How can a small helical protein cover a patch of leucine and phenylalanine while accommodating the lysines and arginine around it? That is the problem this site on a DUF3368 domain-containing protein poses for an 82-residue minibinder.

Target sequence: MNYISNSSPLIAFIKKRELNLLKELFDQIFIPEAVYDELFASNEYIEQKRNLKKAIKDGWIIVKRLKNFKIGDLNLGDGENEAINLCLEINNSVLLIDEKKGRLIAKTFNIKTLGTLGILFLSQKKGLKKKDALLKNLDKLIKQNFYLSSEVILSFLKKLGSSS

Starting binder: MTPTEIATEFAFDLFEAGGESDAFDRIVREVMRDGSPELKQAFRDFLEQFADDVKNIIELLDNDELGSNMYARLQELKAIAA

Computed backbone of the complex, before any changes:
């Protein structure tokens, strides 16, 4: 099975400093050139991106050049478009992607997808992530911002979502 | 954080708990009662995405009881979010 990643699942694991979990799950992943460019275009998560540079240098994240585009204008970002086309070029592939539109389009081409959530579920199933760490994080969230009412919980959720 | 990022953080917590805490039902109910339209949609989208991911894992691995239990749990939370 060949694993091709879009930017968003990689960013999620870079943010959490858990990029090496992807190596343990998949041994090797491919990214198209457009995804590489997206990941390094931002100045965000510079410290955590050192692990991405190491993964590429160590050869378990492989930057792939498309030979040709089998499918043209998908009305997607360049990373998503190249990732879907790379899945069609490399048979027996799974696309790692979180974006709803990209997932729906991949489905129309019979490309199986996994998002960040599916990757985490798989990691727990393989014994690579501990259940008690999540319960600790949930308890911390409840104690920090929420005690009782839906208004308190909603205030927490709105505060986290107000960055627009 | 965007609504999608908030829903993703909830999903991290849900997954690590194996879906076993009643707190998840309460949080989803309260998002659907009091959340912005964007936050409500982000939670619906993540529940659909995660259920689809679990289904794909079950099919890819040609098993498994743990995956089937999580899928059933996600269907319950999706019903709350409907």
């Amino acid at each position: 099975m060949n694993y091709i990643s879009n930017s968003s699942p990689l960013i999620a694991f870079i943010k959490k400093r858990e990029l090496n979990l992807l190596k343990e799950l998949f041994d090797q992943i491919f990214i198209p050139e457009a995804v590489y460019d997206e990941l390094f275009a931002s100045n965000e998560y510079i410290e955590q991106k050192r692990n991405l540079k190491k993964a590429i240098k160590d050869g378990w994240i492989i930057v792939k050049r498309l030979k040709n585009f089998k499918i043209g204008d998908l009305n997607l970002g360049d990373g998503e478009n190249e990732a879907i086309n790379l899945c069609l070029e490399i048979n027996n592939s799974v696309l790692l992607i979180d974006e709803k539109k990209g997932r729906l389009i991949a489905k129309t081409f019979n490309i199986k997808t996994l998002g960040t959530l599916g990757i985490l579920f798989l990691s727990q199933k393989k014994g690579l992530k501990k259940k008690d760490a999540l319960l600790k994080n949930l308890d911390k969230l409840i104690k920090q911002n929420f005690y009782l009412s839906s208004e308190v919980i909603l205030s927490f959720l709105k505060k986290l979502g107000s960055s627009s | 954080m965007t609504p999608t990022e908030i829903a993703t953080e909830f999903a991290f917590d849900l997954f690590e708990a194996g879906g076993e805490s009643d707190a998840f039902d309460r949080i989803v109910r309260e998002v659907m009662r009091d959340g912005s339209p964007e936050l409500k949609q982000a939670f619906r989208d993540f529940l659909e995405q995660f259920a689809d991911d679990v289904k794909n894992i079950i099919e890819l691995l040609d098993n498994d009881e743990l995956g089937s239990n999580m899928y059933a749990r996600l269907q319950e939370l999706k019903a709350i979010a409907a």

Every structure and effect here comes from computational prediction, not measurement. Each design is compared with the parent sequence, the best so far, and its substitutions carry forward only where stated.

## Design 1

Q: True or false: F15->I changes predicted binding very little.

A: False; predicted binding improves, and I15 is kept. Like phenylalanine, this helix 1 isoleucine packs against target L120, F121 and Q124. The binder shifts, bringing its I27 onto target I153 and its L66 onto target K125, so the smaller side chain may allow better seating.

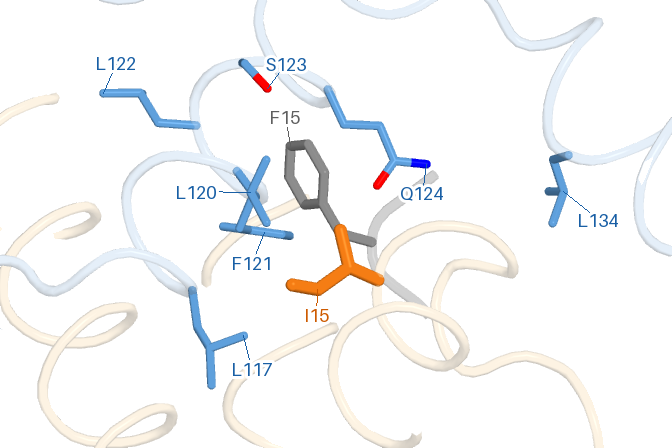
F15->I, old side chain gray and new orange, with target L120, F121 and Q124 in blue. In every panel, a dashed line is a polar contact in that particular model; the text follows the consensus of the predictions, so the two can differ.

## Design 2

Q: Does F12->W/D53->H leave predicted binding unchanged?

A: No, it falls sharply, and no reliable complex emerges. In the parent sequence, F12 rests on target L120, while D53 in helix 3 forms a salt bridge with target R103 and hydrogen bonds to the backbone of target G115 and G118. Histidine probably cannot reproduce that network, though the tryptophan may also contribute.

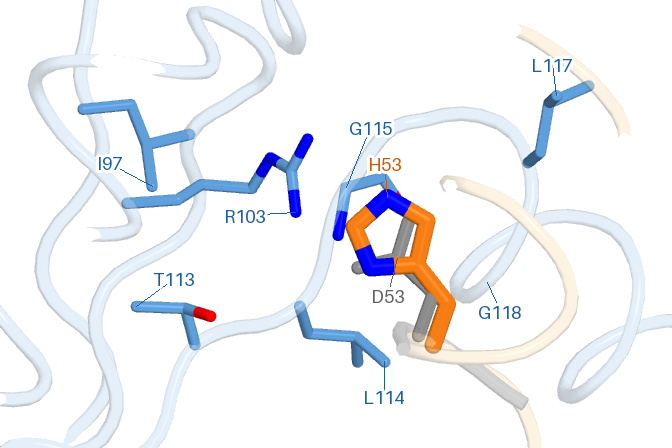
D53->H beside target R103, G115 and G118.

## Design 3

Q: Is I27->L harmful or helpful to the modelled complex?

A: Neither; it is roughly neutral. This helix 2 residue moves from target I153 to F156, apparently trading one hydrophobic contact for another.

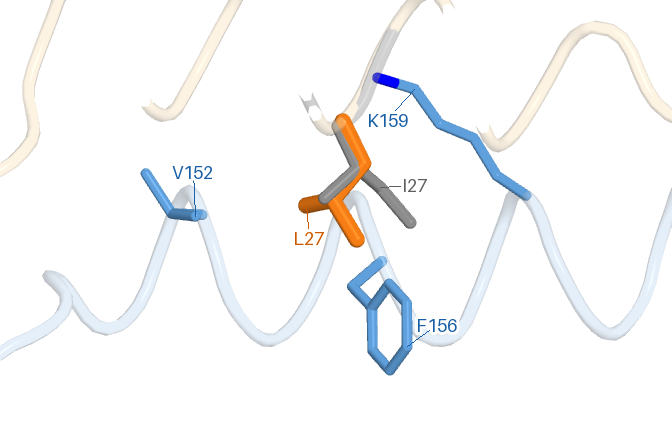
I27->L near target F156, with the old binder laid onto the new pose.

## Design 4

Q: True or false: D53->I/G67->Y has little effect on computed binding.

A: False; it deteriorates greatly, leaving the binder's placement uncertain. Isoleucine lacks the carboxylate that pairs with target R103. Tyrosine adds bulk in helix 4, where glycine grazed target F121 and K125, so either substitution could be responsible.

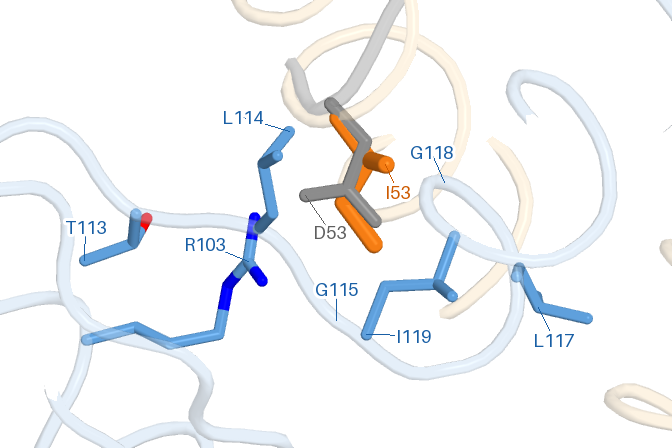
D53->I laid onto the earlier pose, near target R103 and G118.

## Design 5

Q: Does E16->M/D53->Y leave expected binding as it was?

A: No, it drops steeply, with no dependable pose. Binder E16 previously lay against target L134, but D53 is the likelier cause, since all three pairs that replace it fare alike.

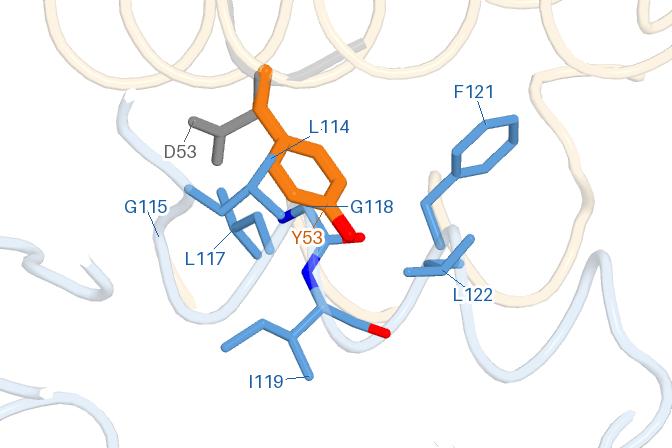
D53->Y laid onto the earlier pose, near target L114, G115 and G118.

## Design 6

Q: Is I57->K predicted to harm or help the complex?

A: To harm it severely; the binder cannot be placed with confidence. I57 in helix 3 nestles against target L114, G118 and L122, a nonpolar surface where burying a charge is probably costly.

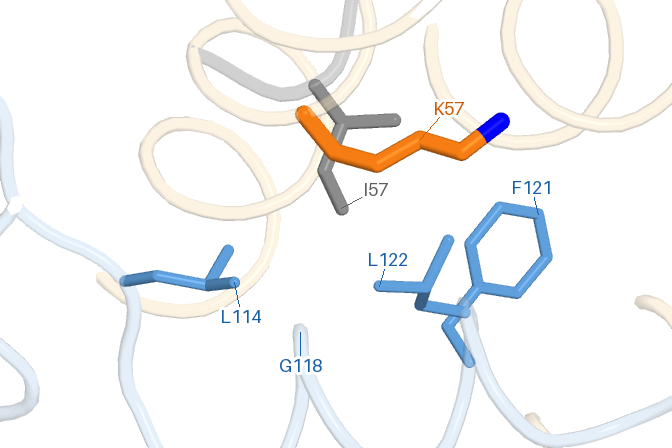
I57->K among target L114, G118 and L122.

## Design 7

Q: True or false: A23->G hardly alters modelled binding.

A: True. This helix 2 alanine has no consistent partner, and glycine only brushes target K159, so little seems to be at stake.

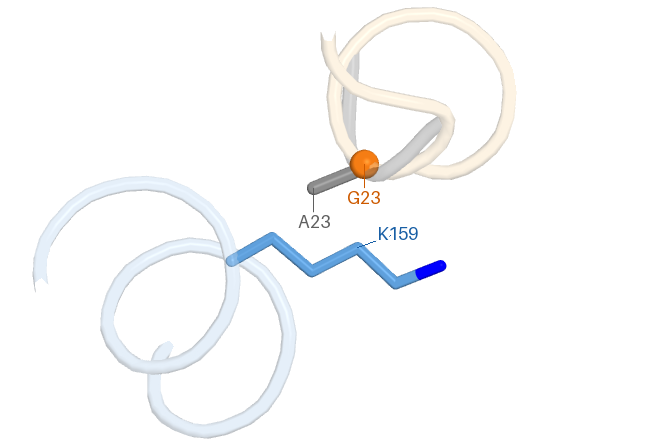
A23->G near target K159, with the old binder laid onto the new pose.

## Design 8

Q: Does Q49->W leave computed binding unchanged?

A: Yes, essentially. In helix 3, hydrogen bonds with target D98 and R103 give way to packing across D98, R103 and L117. Binder E16 also approaches the like-charged target D132, and gains and losses may cancel.

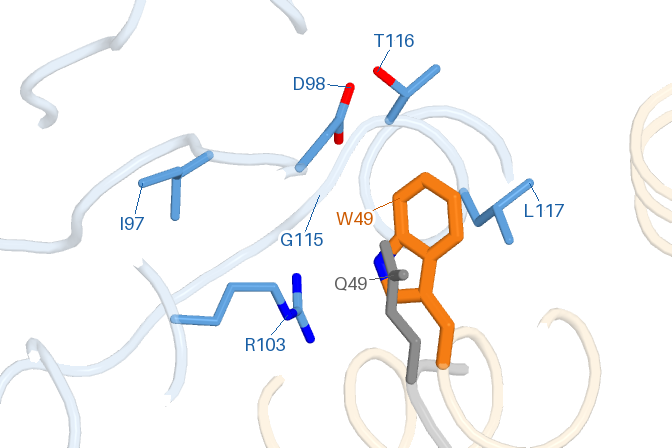
Q49->W beside target D98, R103 and L117.

## Design 9

Q: Is G67->S harmful or helpful to predicted binding?

A: Helpful, and S67 joins the parent sequence. Glycine only skimmed target F121 and K125, whereas serine hydrogen-bonds to K125. That bond plausibly helps, although the pose also shifts, gaining and losing packing elsewhere.

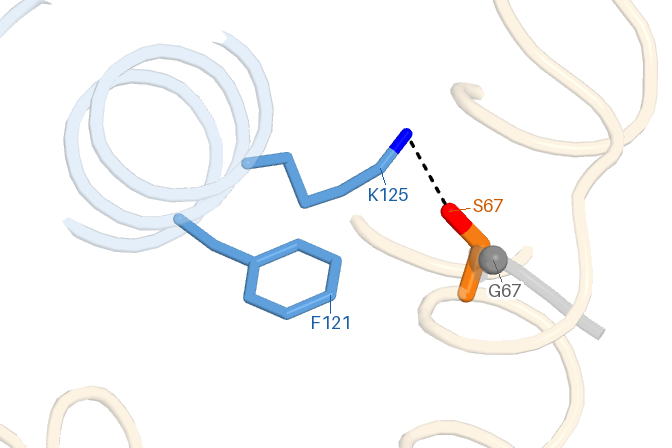
G67->S beside target F121 and K125.

## Design 10

Q: True or false: A17->G changes expected binding very little.

A: True. Helix 1 loses a backbone hydrogen bond to target D139, and packing against target L157 and L160 also disappears. The contacts do not explain why this costs so little.

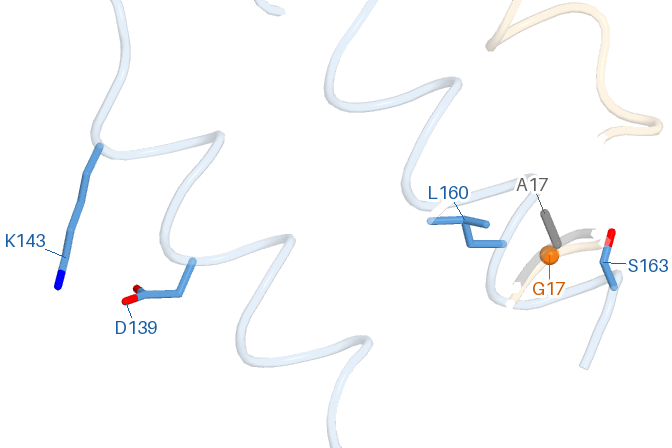
A17->G near target D139 and K143.

## Design 11

Q: Does F12->E/I15->M leave modelled binding unchanged?

A: Yes, about the same. Binder E12 retains target L120 and gains a salt bridge to K16 and a hydrogen bond to N137. Binder M15 still covers target L117 and F121. Helix 2 loses contacts, perhaps offsetting the gains.

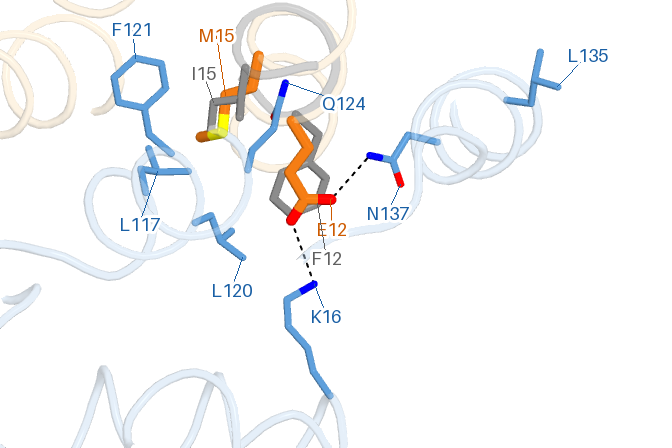
F12->E/I15->M with target K16, L120, F121 and N137.

## Design 12

Q: Is D62->G harmful or helpful to the computed complex?

A: Neither. This binder loop residue gives up a salt bridge to target K125, and helix 2 loses packing. New contacts with target V94, F121 and L122 may compensate.

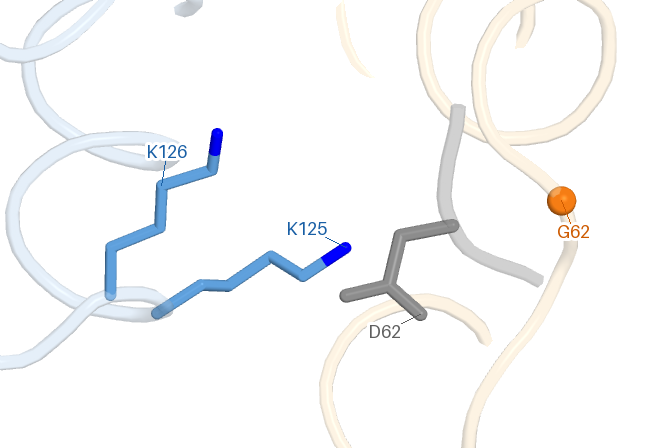
D62->G near target K125 and K126.

## Design 13

Q: True or false: F12->E/L61->E makes little difference to predicted binding.

A: False; it improves, and both substitutions carry forward. Binder E12 pairs with target K16 while still touching L120. In the binder's loop, a scarcely engaged leucine becomes a glutamate paired with target K126. Both acids appear to suit the basic rim, but neither is tested alone.

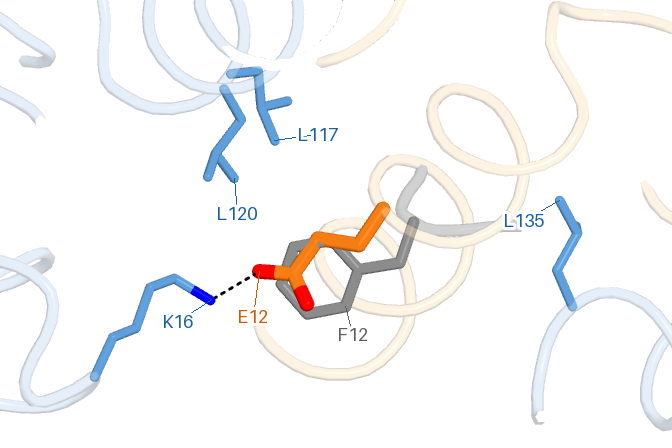
F12->E beside target K16 and L120.

## Design 14

Q: Does E30->R leave expected binding unchanged?

A: Yes, nearly. Either helix 2 side chain leans on target L160, suggesting that charge matters little here.

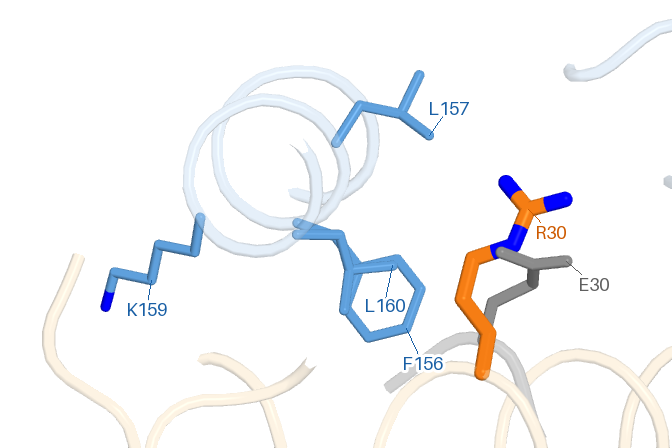
E30->R near target L157 and L160.

## Design 15

Q: Does I27->L/D64->N harm or help modelled binding?

A: It is roughly neutral. Binder L27 moves from target F156 to L148 and V152, while loop residue N64 loses the salt bridge to target K125. A new bridge from binder E9 to target K140 may help balance this.

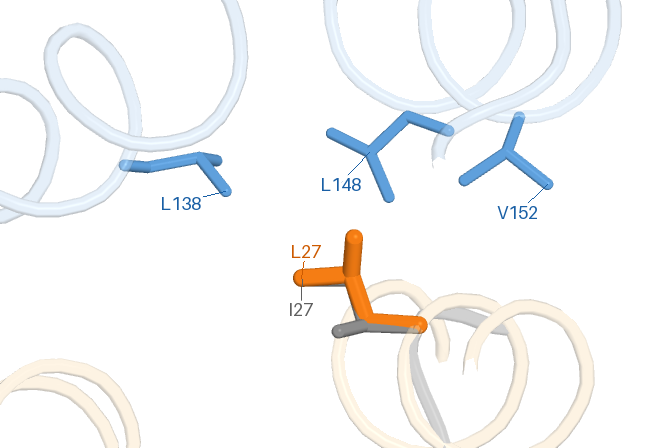
I27->L near target L148 and V152, with the old binder laid onto the new pose.

## Design 16

Q: True or false: E30->R/Q49->M changes computed binding very little.

A: True. Binder M49 keeps the backbone hydrogen bond to target R103 and adds packing against K100. Binder R30 leaves target L160, possibly making an even exchange.

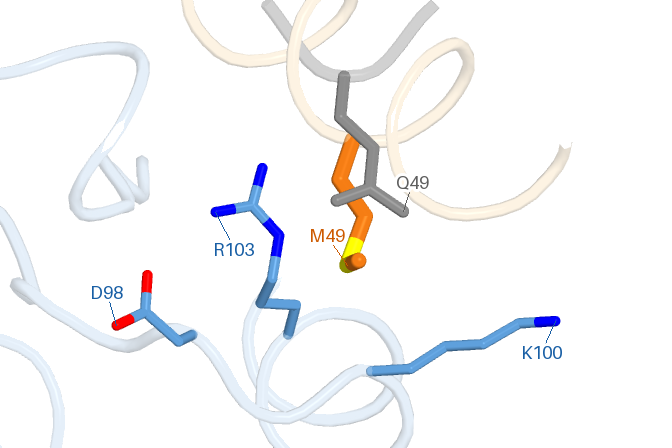
Q49->M beside target K100 and R103.

## Design 17

Q: Does R33->Q/I57->E leave predicted binding unchanged?

A: No, it goes down. Binder position 33, in helix 2, has no lasting contact in either form, which points toward position 57. Glutamate there reaches target K125 but abandons L114 and G118; the salt bridge seems a poor replacement for that packing.

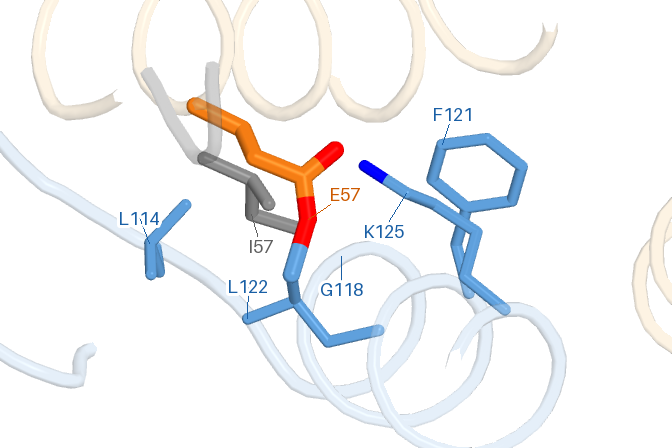
I57->E with target L114, G118 and K125.

## Design 18

Q: Is F46->V/Q49->M harmful or helpful to the modelled complex?

A: Helpful, and both are kept. In helix 3, V46 only grazes target L117, as phenylalanine did, while M49 adds contact with target K100. The binder shifts to meet target L135 and S150. Q49->M was neutral alongside E30->R, so valine or the combination may matter, but the contacts do not settle this.

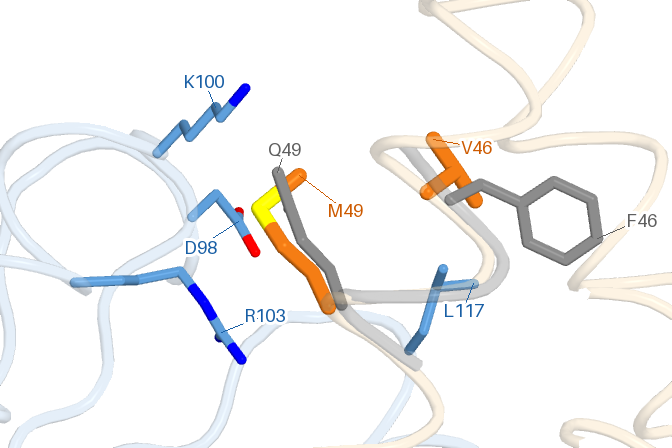
F46->V/Q49->M with target K100, R103 and L117.

## What this target wants

Design 18 is the best overall, carrying F12->E/F15->I/F46->V/Q49->M/L61->E/G67->S. It is predicted to bind far better than the start, with a confidently modelled interface.

Final binder: MTPTEIATEFAEDLIEAGGESDAFDRIVREVMRDGSPELKQAFRDVLEMFADDVKNIIELEDNDELSSNMYARLQELKAIAA

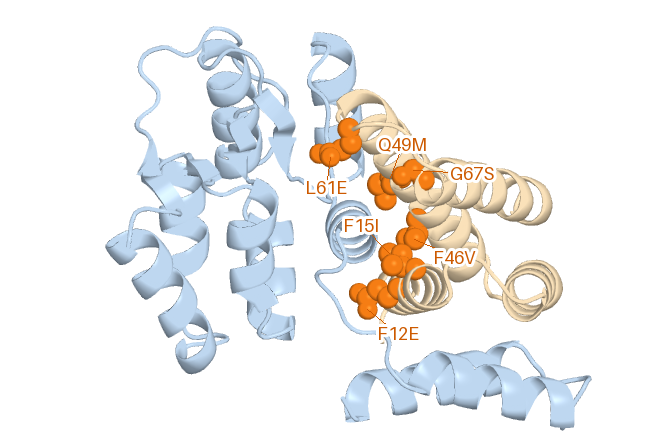
The final complex, target pale blue and binder pale orange, with side chains that differ from the start as orange spheres.

The predictions favor an interface centred on binder helix 3: aspartate at 53 to engage target R103 and the nearby backbone, and hydrophobic I57 against target L114, G118 and L122. Binder I15, F50 and V54 cover the patch around target F121, with isoleucine preferred to phenylalanine at 15. Binder V46 and M49 are favored as a pair.

At the rim, the predictions favor glutamates together at binder 12 and 61, facing target K16 and K126, and a small hydrogen-bonding serine at 67, facing target K125. Helix 2 appears tolerant at 23, 27 and 30. Avoid either charge at binder 57, and be wary of replacing D53, since every pair that removes it is predicted to bind far worse.